The target is ribosomal RNA small subunit methyltransferase G from Mycobacteriales.

Target sequence: MLNCAIIGEAMPQDASIADIGSGAGLPGIPLALARPDLSITLIEPLLKRSTFLLEVVEELQLDNVTVVRGRAEEKAIKAEVGTVDVVTSRAVAPLGKLAQWSLPLVTRGGVMIAMKGSSVSEELERDAKIIKKAGGGSAEIQLVGVGIVEEPTHLIRIPRVR

Starting minibinder: QEALEEFEEIDEKLKKFMEKLYRYERELPDEDDREEIRKDLSWLQEFVADFRREQIKKILEEEKNQ

Backbone model:
Amino acid sequence: MLNCAIIGEAMPQDASIADIGSGAGLPGIPLALARPDLSITLIEPLLKRSTFLLEVVEELQLDNVTVVRGRAEEKAIKAEVGTVDVVTSRAVAPLGKLAQWSLPLVTRGGVMIAMKGSSVSEELERDAKIIKKAGGGSAEIQLVGVGIVEEPTHLIRIPRVR
Amino acid sequence: QEALEEFEEIDEKLKKFMEKLYRYERELPDEDDREEIRKDLSWLQEFVADFRREQIKKILEEEKNQ
Repeated sequence: MLNCAIIGEAMPQDASIADIGSGAGLPGIPLALARPDLSITLIEPLLKRSTFLLEVVEELQLDNVTVVRGRAEEKAIKAEVGTVDVVTSRAVAPLGKLAQWSLPLVTRGGVMIAMKGSSVSEELERDAKIIKKAGGGSAEIQLVGVGIVEEPTHLIRIPRVR
Repeated sequence: QEALEEFEEIDEKLKKFMEKLYRYERELPDEDDREEIRKDLSWLQEFVADFRREQIKKILEEEKNQ
């Protein structure tokens, strides 16, 4: 099981997804291409990055992708995006911050999925109170790409329970 | 086969995305930004390799079940 295949397999059929801090559109755009049934919102604060994303969406005719310029934690962005089934991120940030940004966008019973490095277990222990306060439940860490790619990815899945 | 045609369409769009990202990297004036995009390109190359392997595997499994 490989990085992109596992991320795609983790998405429920026809799920709504928000990709926060999407940057150059990873993993959001590859997911949209591999899973046309998904509805994906890319949330990106930087004008140059969001402009690039809009160009990609137009050029590749990605009918299942919406680009929203802003930060996930902003009140106006939360009002515009609402809640989704899954929030993804590849953003470089402490896990507790990712949870604070992501979980308010996750519908109850949904999940946040973050792509992290080898420190994810230490971050989870460190940030447990922050995650619980943000509405997160029991985290699950999955190591993907082992034996297939040189640098395996740690996927951390945190359900929204509150 | 319909499965093969779907694979080829997605693969073509992934290639176009990689080309777009490569061009974007070259247009950026700041080296830190360019380096970030190069890391994104490397990640995307692995994603594409993974996608291709999984799709070929699925196609071969369907042929065996014929």

All structures and outcomes here come from computation, not from experiment.

## Positions 46 and 47

True or false: E to P at position 46 plus F to H at position 47 weakens predicted binding. False; predicted binding hardly shifts. In the binder's second helix, H47 leaves the target's C4 and P30 and joins P46 against I148 and V149, perhaps an even trade. The starting design remains the baseline, the design each candidate is built from and compared with.

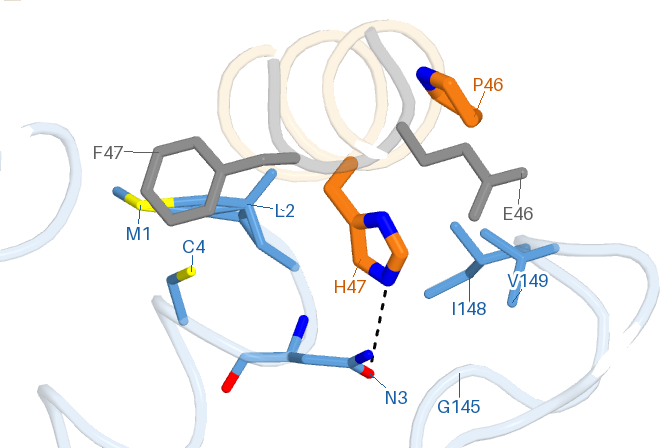
F to H at 47 and E to P at 46 near the target's C4, I148 and V149, with old side chains gray, new ones orange and target residues blue. Each close-up shows one of several predicted models, with close polar atoms joined by dashes; the text goes by what most predictions agree on, which may be fewer bonds.

## Positions 17, 21 and 24

Would one anticipate lower predicted affinity from F to W at position 17, L to R at 21 and Y to S at 24? Yes, the predicted affinity is far lower. All three original residues, on the first helix, touch the target's F52, and F17 also meets L26, I29, P30 and V56. The candidate cannot be placed reliably, but added bulk and polarity plausibly spoil this hydrophobic fit.

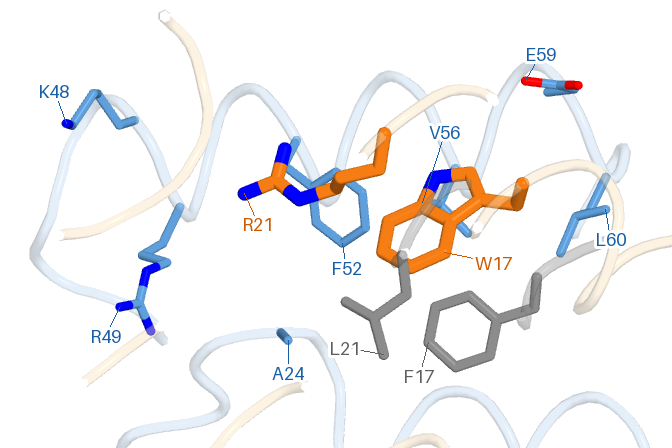
F to W at 17 and L to R at 21, overlaid on the baseline pose near the target's R49, F52 and V56.

## Positions 14 and 20

May I ask whether L to E at position 14 with K to D at 20 is bad news? Yes, very bad news for predicted binding. On the first helix, L14 covers the target's P30 and L33, while K20 forms salt bridges with E55 and E59. No dependable pose emerges; the mutations probably put one acid against a greasy surface and another beside like charges.

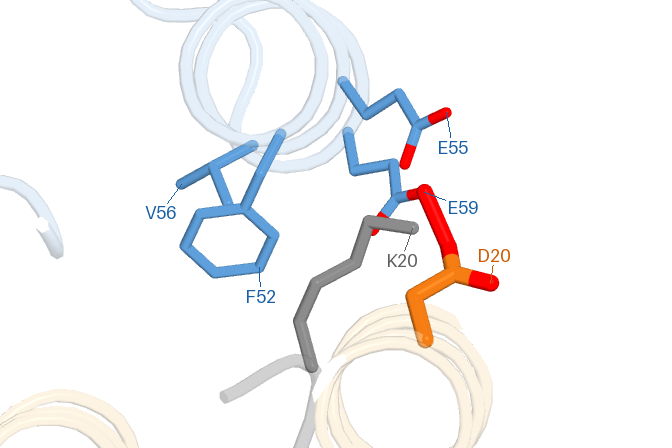
K to D at 20, with the target's F52, E55, V56 and E59.

## Positions 10 and 37

True or false: I to L at position 10 plus I to Q at 37 weakens predicted binding. True, and the predicted loss is large. L10 keeps the contact with the target's L33, while Q37 loses a faint touch on A24 and R49. The binder's D33 and E36 also lose their salt bridges to R49, which may explain part of the drop.

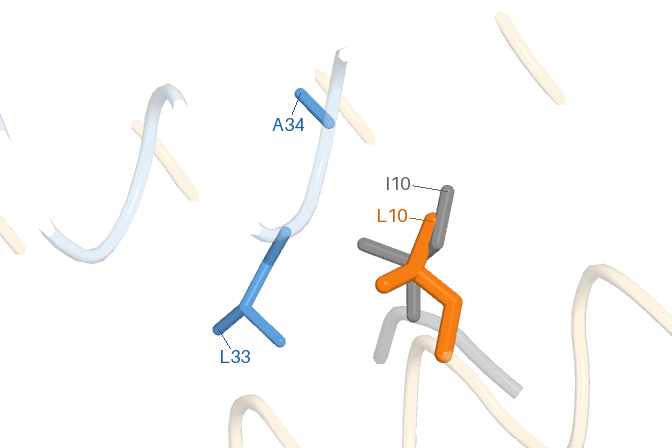
I to L at 10, with the target's L33 and A34.

## Positions 17, 36 and 58

Is the binder expected to bind less well with F to N at position 17, E to D at 36 and K to Y at 58? Yes, it is expected to bind much less well, and the pose is uncertain. Polar asparagine seems a poor substitute for F17 on the target's hydrophobic patch, and the shorter D36 might struggle to reach R49. The binder's K58 has no stable contact to lose.

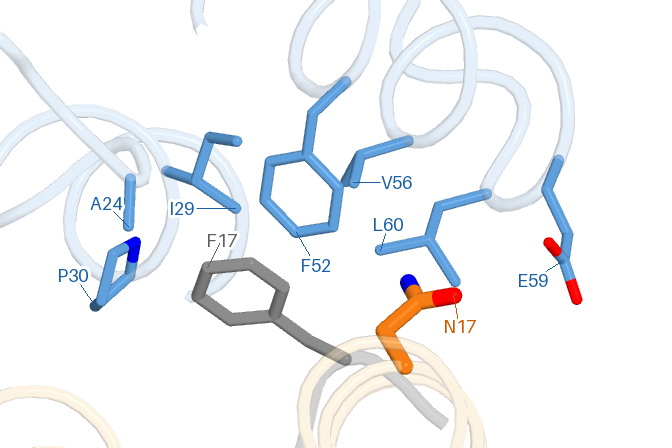
F to N at 17, overlaid on the baseline pose near the target's I29, P30, F52 and V56.

## Positions 21 and 29

Is L to W at position 21 with P to Y at 29 bad news? Yes, predicted binding falls sharply. W21 lies against the target's A24 and L26 instead of F52, suggesting that the large ring cannot take leucine's place. Y29 loses a faint touch on the target's K48, and removing proline may also loosen the binder's loop.

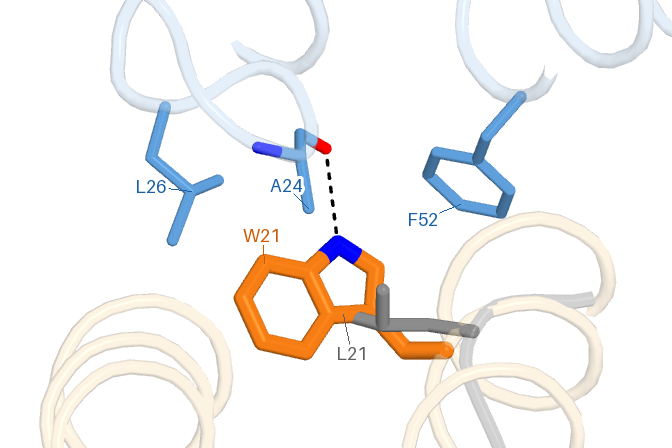
L to W at 21, with the target's A24, L26 and F52.

## Positions 10 and 50

True or false: I to M at position 10 plus D to F at 50 weakens predicted binding. True, it is predicted to be weaker. M10 still meets the target's L33. F50, in the second helix, keeps L2 and reaches I148 but gives up aspartate's hydrogen bonds to the backbone of C4 and A5. Either mutation could be responsible.

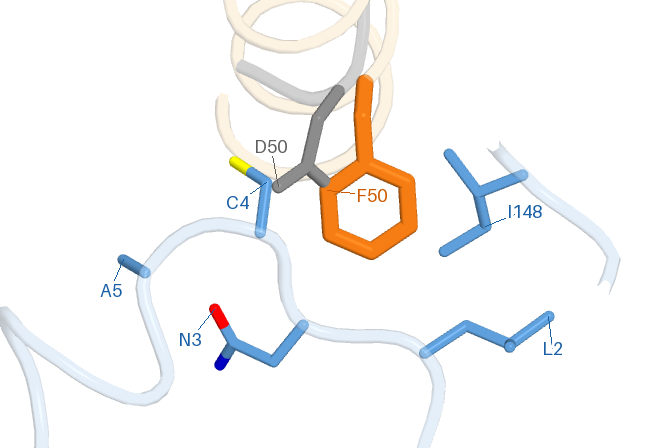
D to F at 50, with the target's L2, C4, A5 and I148.

## Positions 36 and 47

Would one anticipate lower predicted affinity from E to L at position 36 and F to Y at 47? No, comparable binding is predicted. Y47 keeps the target's C4 and P30 and adds A5. Uncharged L36 cannot form a salt bridge with R49, and the binder's D33 loses its own. Those bridges may be dispensable, or the tyrosine may compensate.

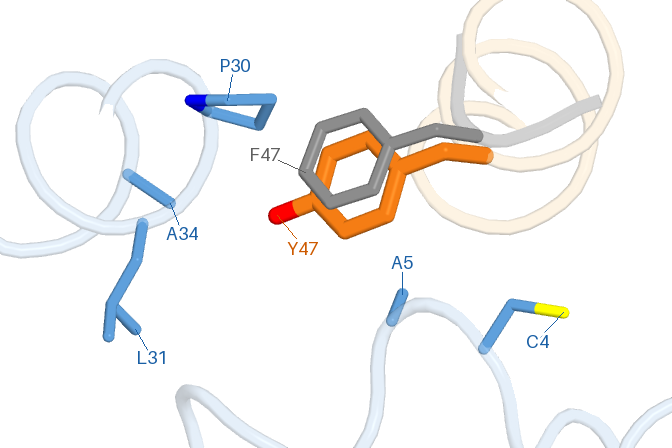
F to Y at 47, with the target's C4, A5 and P30.

## Positions 20 and 50

May I ask whether K to I at position 20 with D to G at 50 is bad news? No, it is good news for predicted binding, and this candidate becomes the baseline. I20 gives up lysine's salt bridges but rests against the target's F52, E59 and L60, while the binder's R23 takes over pairing with E59. G50 makes no lasting contact. Extending the hydrophobic face while keeping a charge partner for E59 may explain the gain, though neither mutation is tested alone.

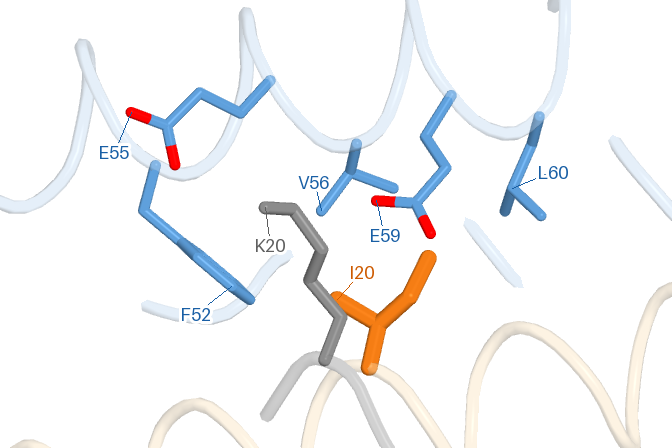
K to I at 20, with the target's F52, E55, E59 and L60.

## Positions 24 and 40

True or false: Y to F at position 24 plus D to S at 40 weakens predicted binding. True, predicted binding declines. F24 meets the target's F52 just as tyrosine does. S40, in the second helix, loses L26 and trades a salt bridge with R90 for a hydrogen bond, making it the likelier cause.

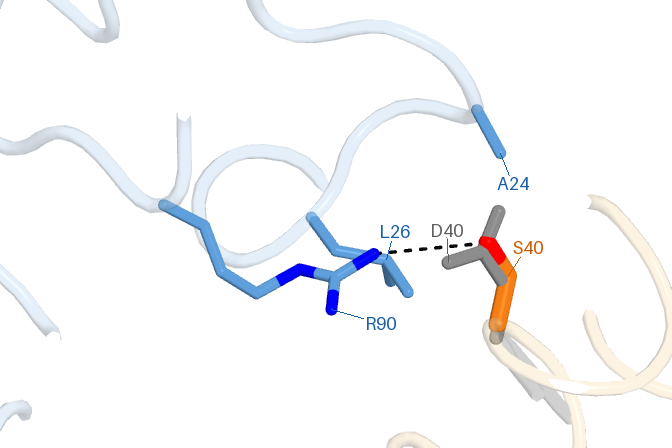
D to S at 40, with the target's A24, L26 and R90.

## Positions 13 and 44

Is the binder expected to bind less well with K to G at position 13 and L to Y at 44? No, similar binding is expected. G13 only grazes the target's L33, which lysine lies against, while Y44 keeps P30 and adds L26. The binder's L14 and F51 lose P30 and A34 respectively, so gains and losses may cancel.

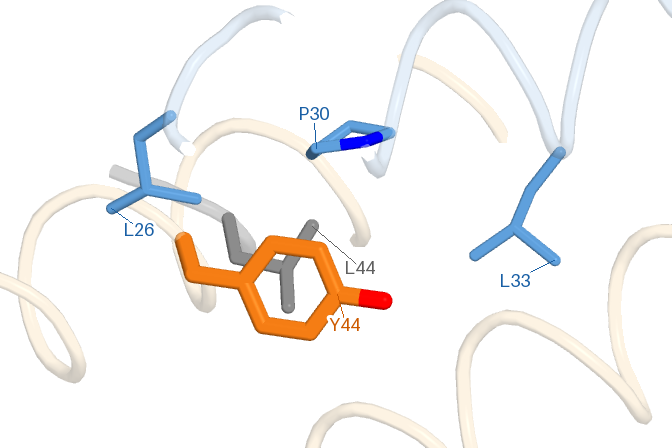
L to Y at 44, with the target's L26, P30 and L33.

## Positions 10 and 16

Is I to A at position 10 with K to R at 16 bad news? No, predicted binding improves, and both mutations enter the baseline. R16, on the first helix, stays against the target's L60 and adds a hydrogen bond to the backbone of E59, a plausible source of the gain. A10 gives up the target's A34 and just brushes L33, so bulk seems unnecessary there.

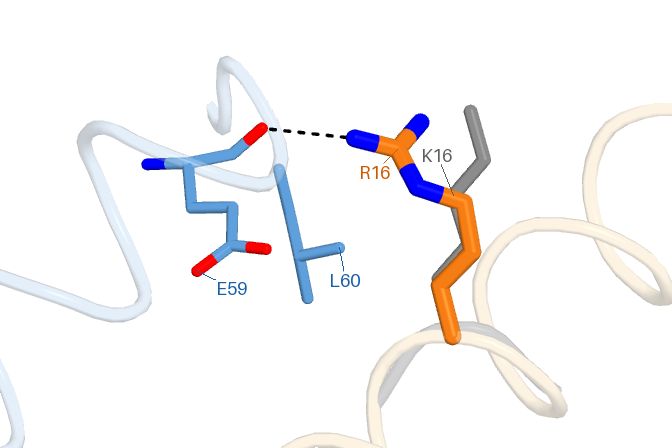
K to R at 16, with the target's E59 and L60.

## Positions 24 and 46

True or false: Y to F at position 24 plus E to R at 46 weakens predicted binding. False; the prediction is about the same. F24 preserves the contact with the target's F52, and R46 exchanges I148 for M1, L2 and V149. Neither charge at 46 forms a salt bridge, which may be why the reversal is tolerated.

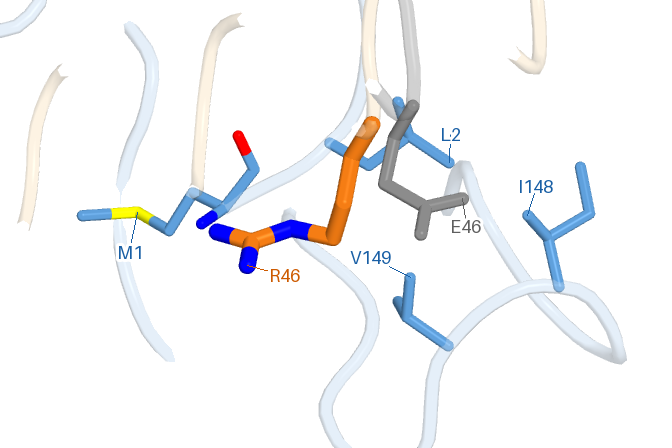
E to R at 46, with the target's M1, L2, I148 and V149.

## Positions 25, 37 and 51

Would one anticipate lower predicted affinity from E to T at position 25, I to L at 37 and F to H at 51? Yes, predicted binding is far weaker. T25 stays clear of the target, L37 still skims A24 and R49, and H51 still meets A34. Histidine may suit that nonpolar spot less well, but the contacts do not explain so large a loss.

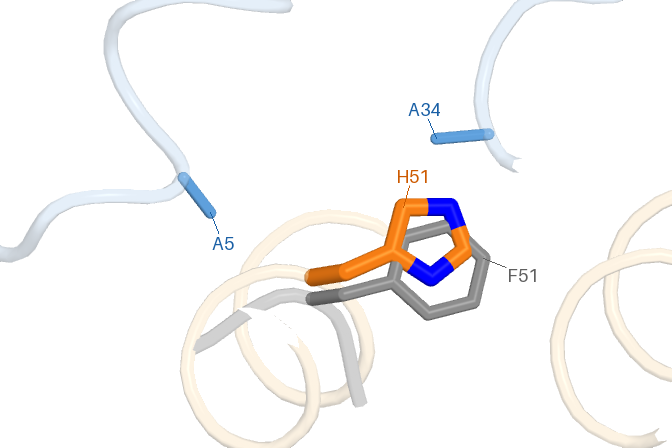
F to H at 51, with the target's A5 and A34.

## Positions 17 and 50

May I ask whether F to T at position 17 with G to A at 50 is bad news? Yes, predicted binding drops steeply, and no trustworthy pose remains. Threonine is probably too small and polar to cover the target's L26, I29, P30, V56 and L60 as F17 does. A50 adds only a methyl group near N3 and A5, though it could contribute.

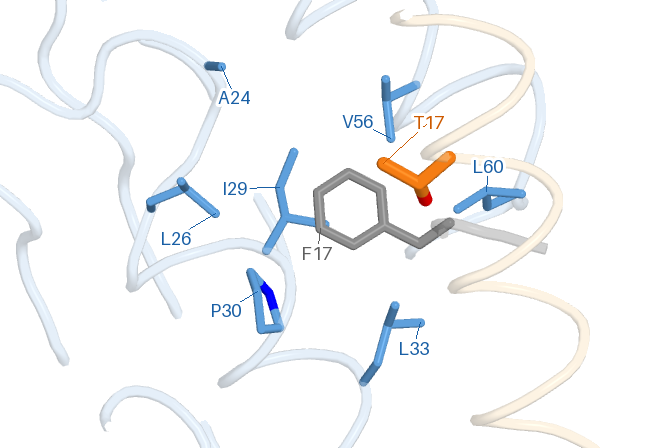
F to T at 17, with the target's L26, I29, P30, V56 and L60, overlaid on the baseline pose.

## Positions 16, 37 and 50

True or false: R to T at position 16, I to L at 37 and G to T at 50 together weaken predicted binding. True, predicted binding becomes weaker. T16 keeps the target's L60 but loses the hydrogen bond to E59's backbone, and L37 retains only a light touch on A24. T50 settles against L2, N3 and A5, without a net benefit.

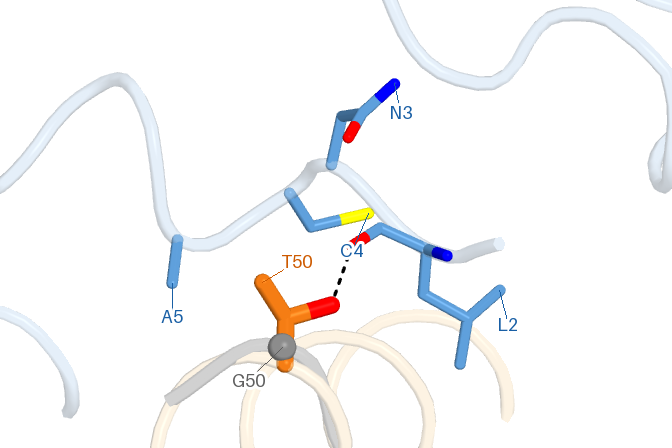
G to T at 50, with the target's L2, N3, C4 and A5.

## Positions 1, 24 and 46

Is the binder expected to bind less well with Q to S at position 1, Y to F at 24 and E to G at 46? No, it is expected to bind better, and this becomes the baseline. F24 now touches the target's R49 as well as F52, while S1 stays out of the interface. G46 largely withdraws from I148, the binder's R53 moves against it, and F47 gains the target's I7, although W43 loses C4. Earlier candidates with F24 show no gain, so making room at 46 may matter.

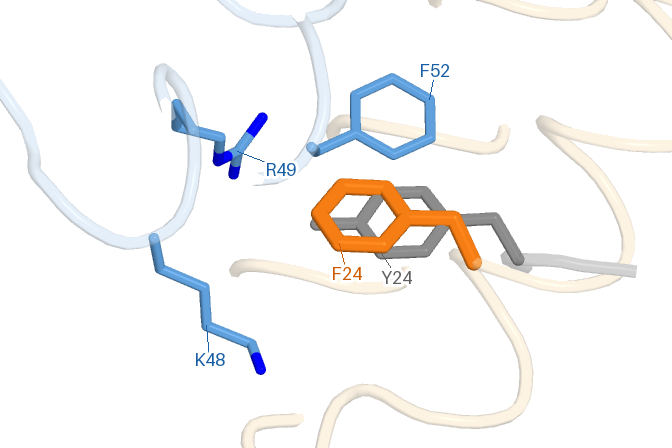
Y to F at 24, with the target's K48, R49 and F52.

## Positions 25 and 57

Is E to T at position 25 with K to R at 57 bad news? Yes, predicted binding weakens, and the baseline stands. Neither position holds a contact before or after, so the effect is presumably indirect. The binder's K58 gains a salt bridge with the target's E9, but F47 loses I7, R53 loses I148 and E54 leaves E9.

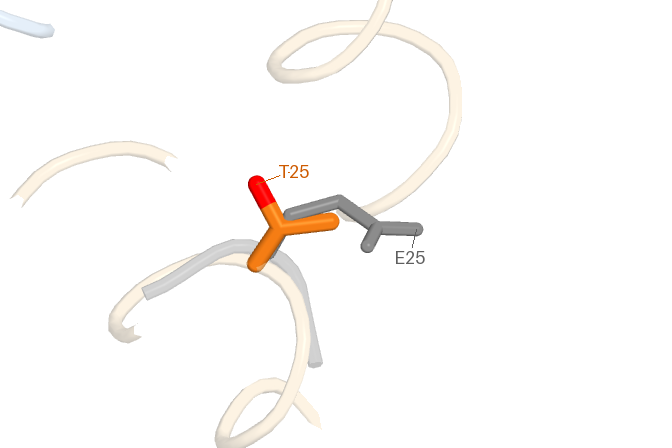
E to T at 25, with no target residue close enough to be drawn.

## What the target wants

The best design is predicted to bind far better than the start, with a confidently modelled interface. It carries S1, A10, R16, I20, F24, G46 and G50.

Final sequence: SEALEEFEEADEKLKRFMEILYRFERELPDEDDREEIRKDLSWLQGFVAGFRREQIKKILEEEKNQ

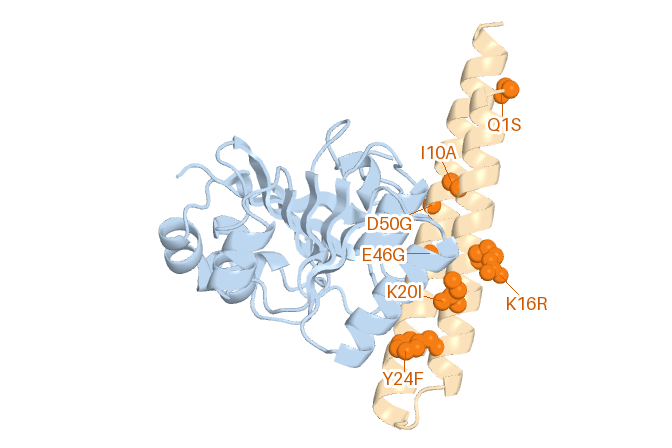
The final complex, with the target pale blue, the binder pale orange and the mutated side chains as orange spheres.

The predictions favor a hydrophobic face on the binder's first helix: F17 over the target's L26, I29, P30, V56 and L60, L14 against P30 and L33, and I20, L21 and F24 around F52. On the second helix, W43 meets the target's L26, P27, R90 and M115, L44 covers P30, and F47 and F51 meet I6 and A34. Tyrosine appears tolerable at 44 and 47.

Around this core, they favor an acid at binder position 40 for the target's R90 and arginines at 16 and 23 for E59's backbone and side chain. The binder's D33 and E36 pair with R49, though they seem less essential. Small residues at 10, 46 and 50 accompany the predicted gains.

Since mutations always come in groups, the warnings are inferences. The predictions argue against replacing the binder's F17, putting acids at 14 and 20, or placing large side chains at 21. They also counsel keeping E25 and I37, which scarcely meet the target, if at all, yet are changed only in candidates predicted to bind less well.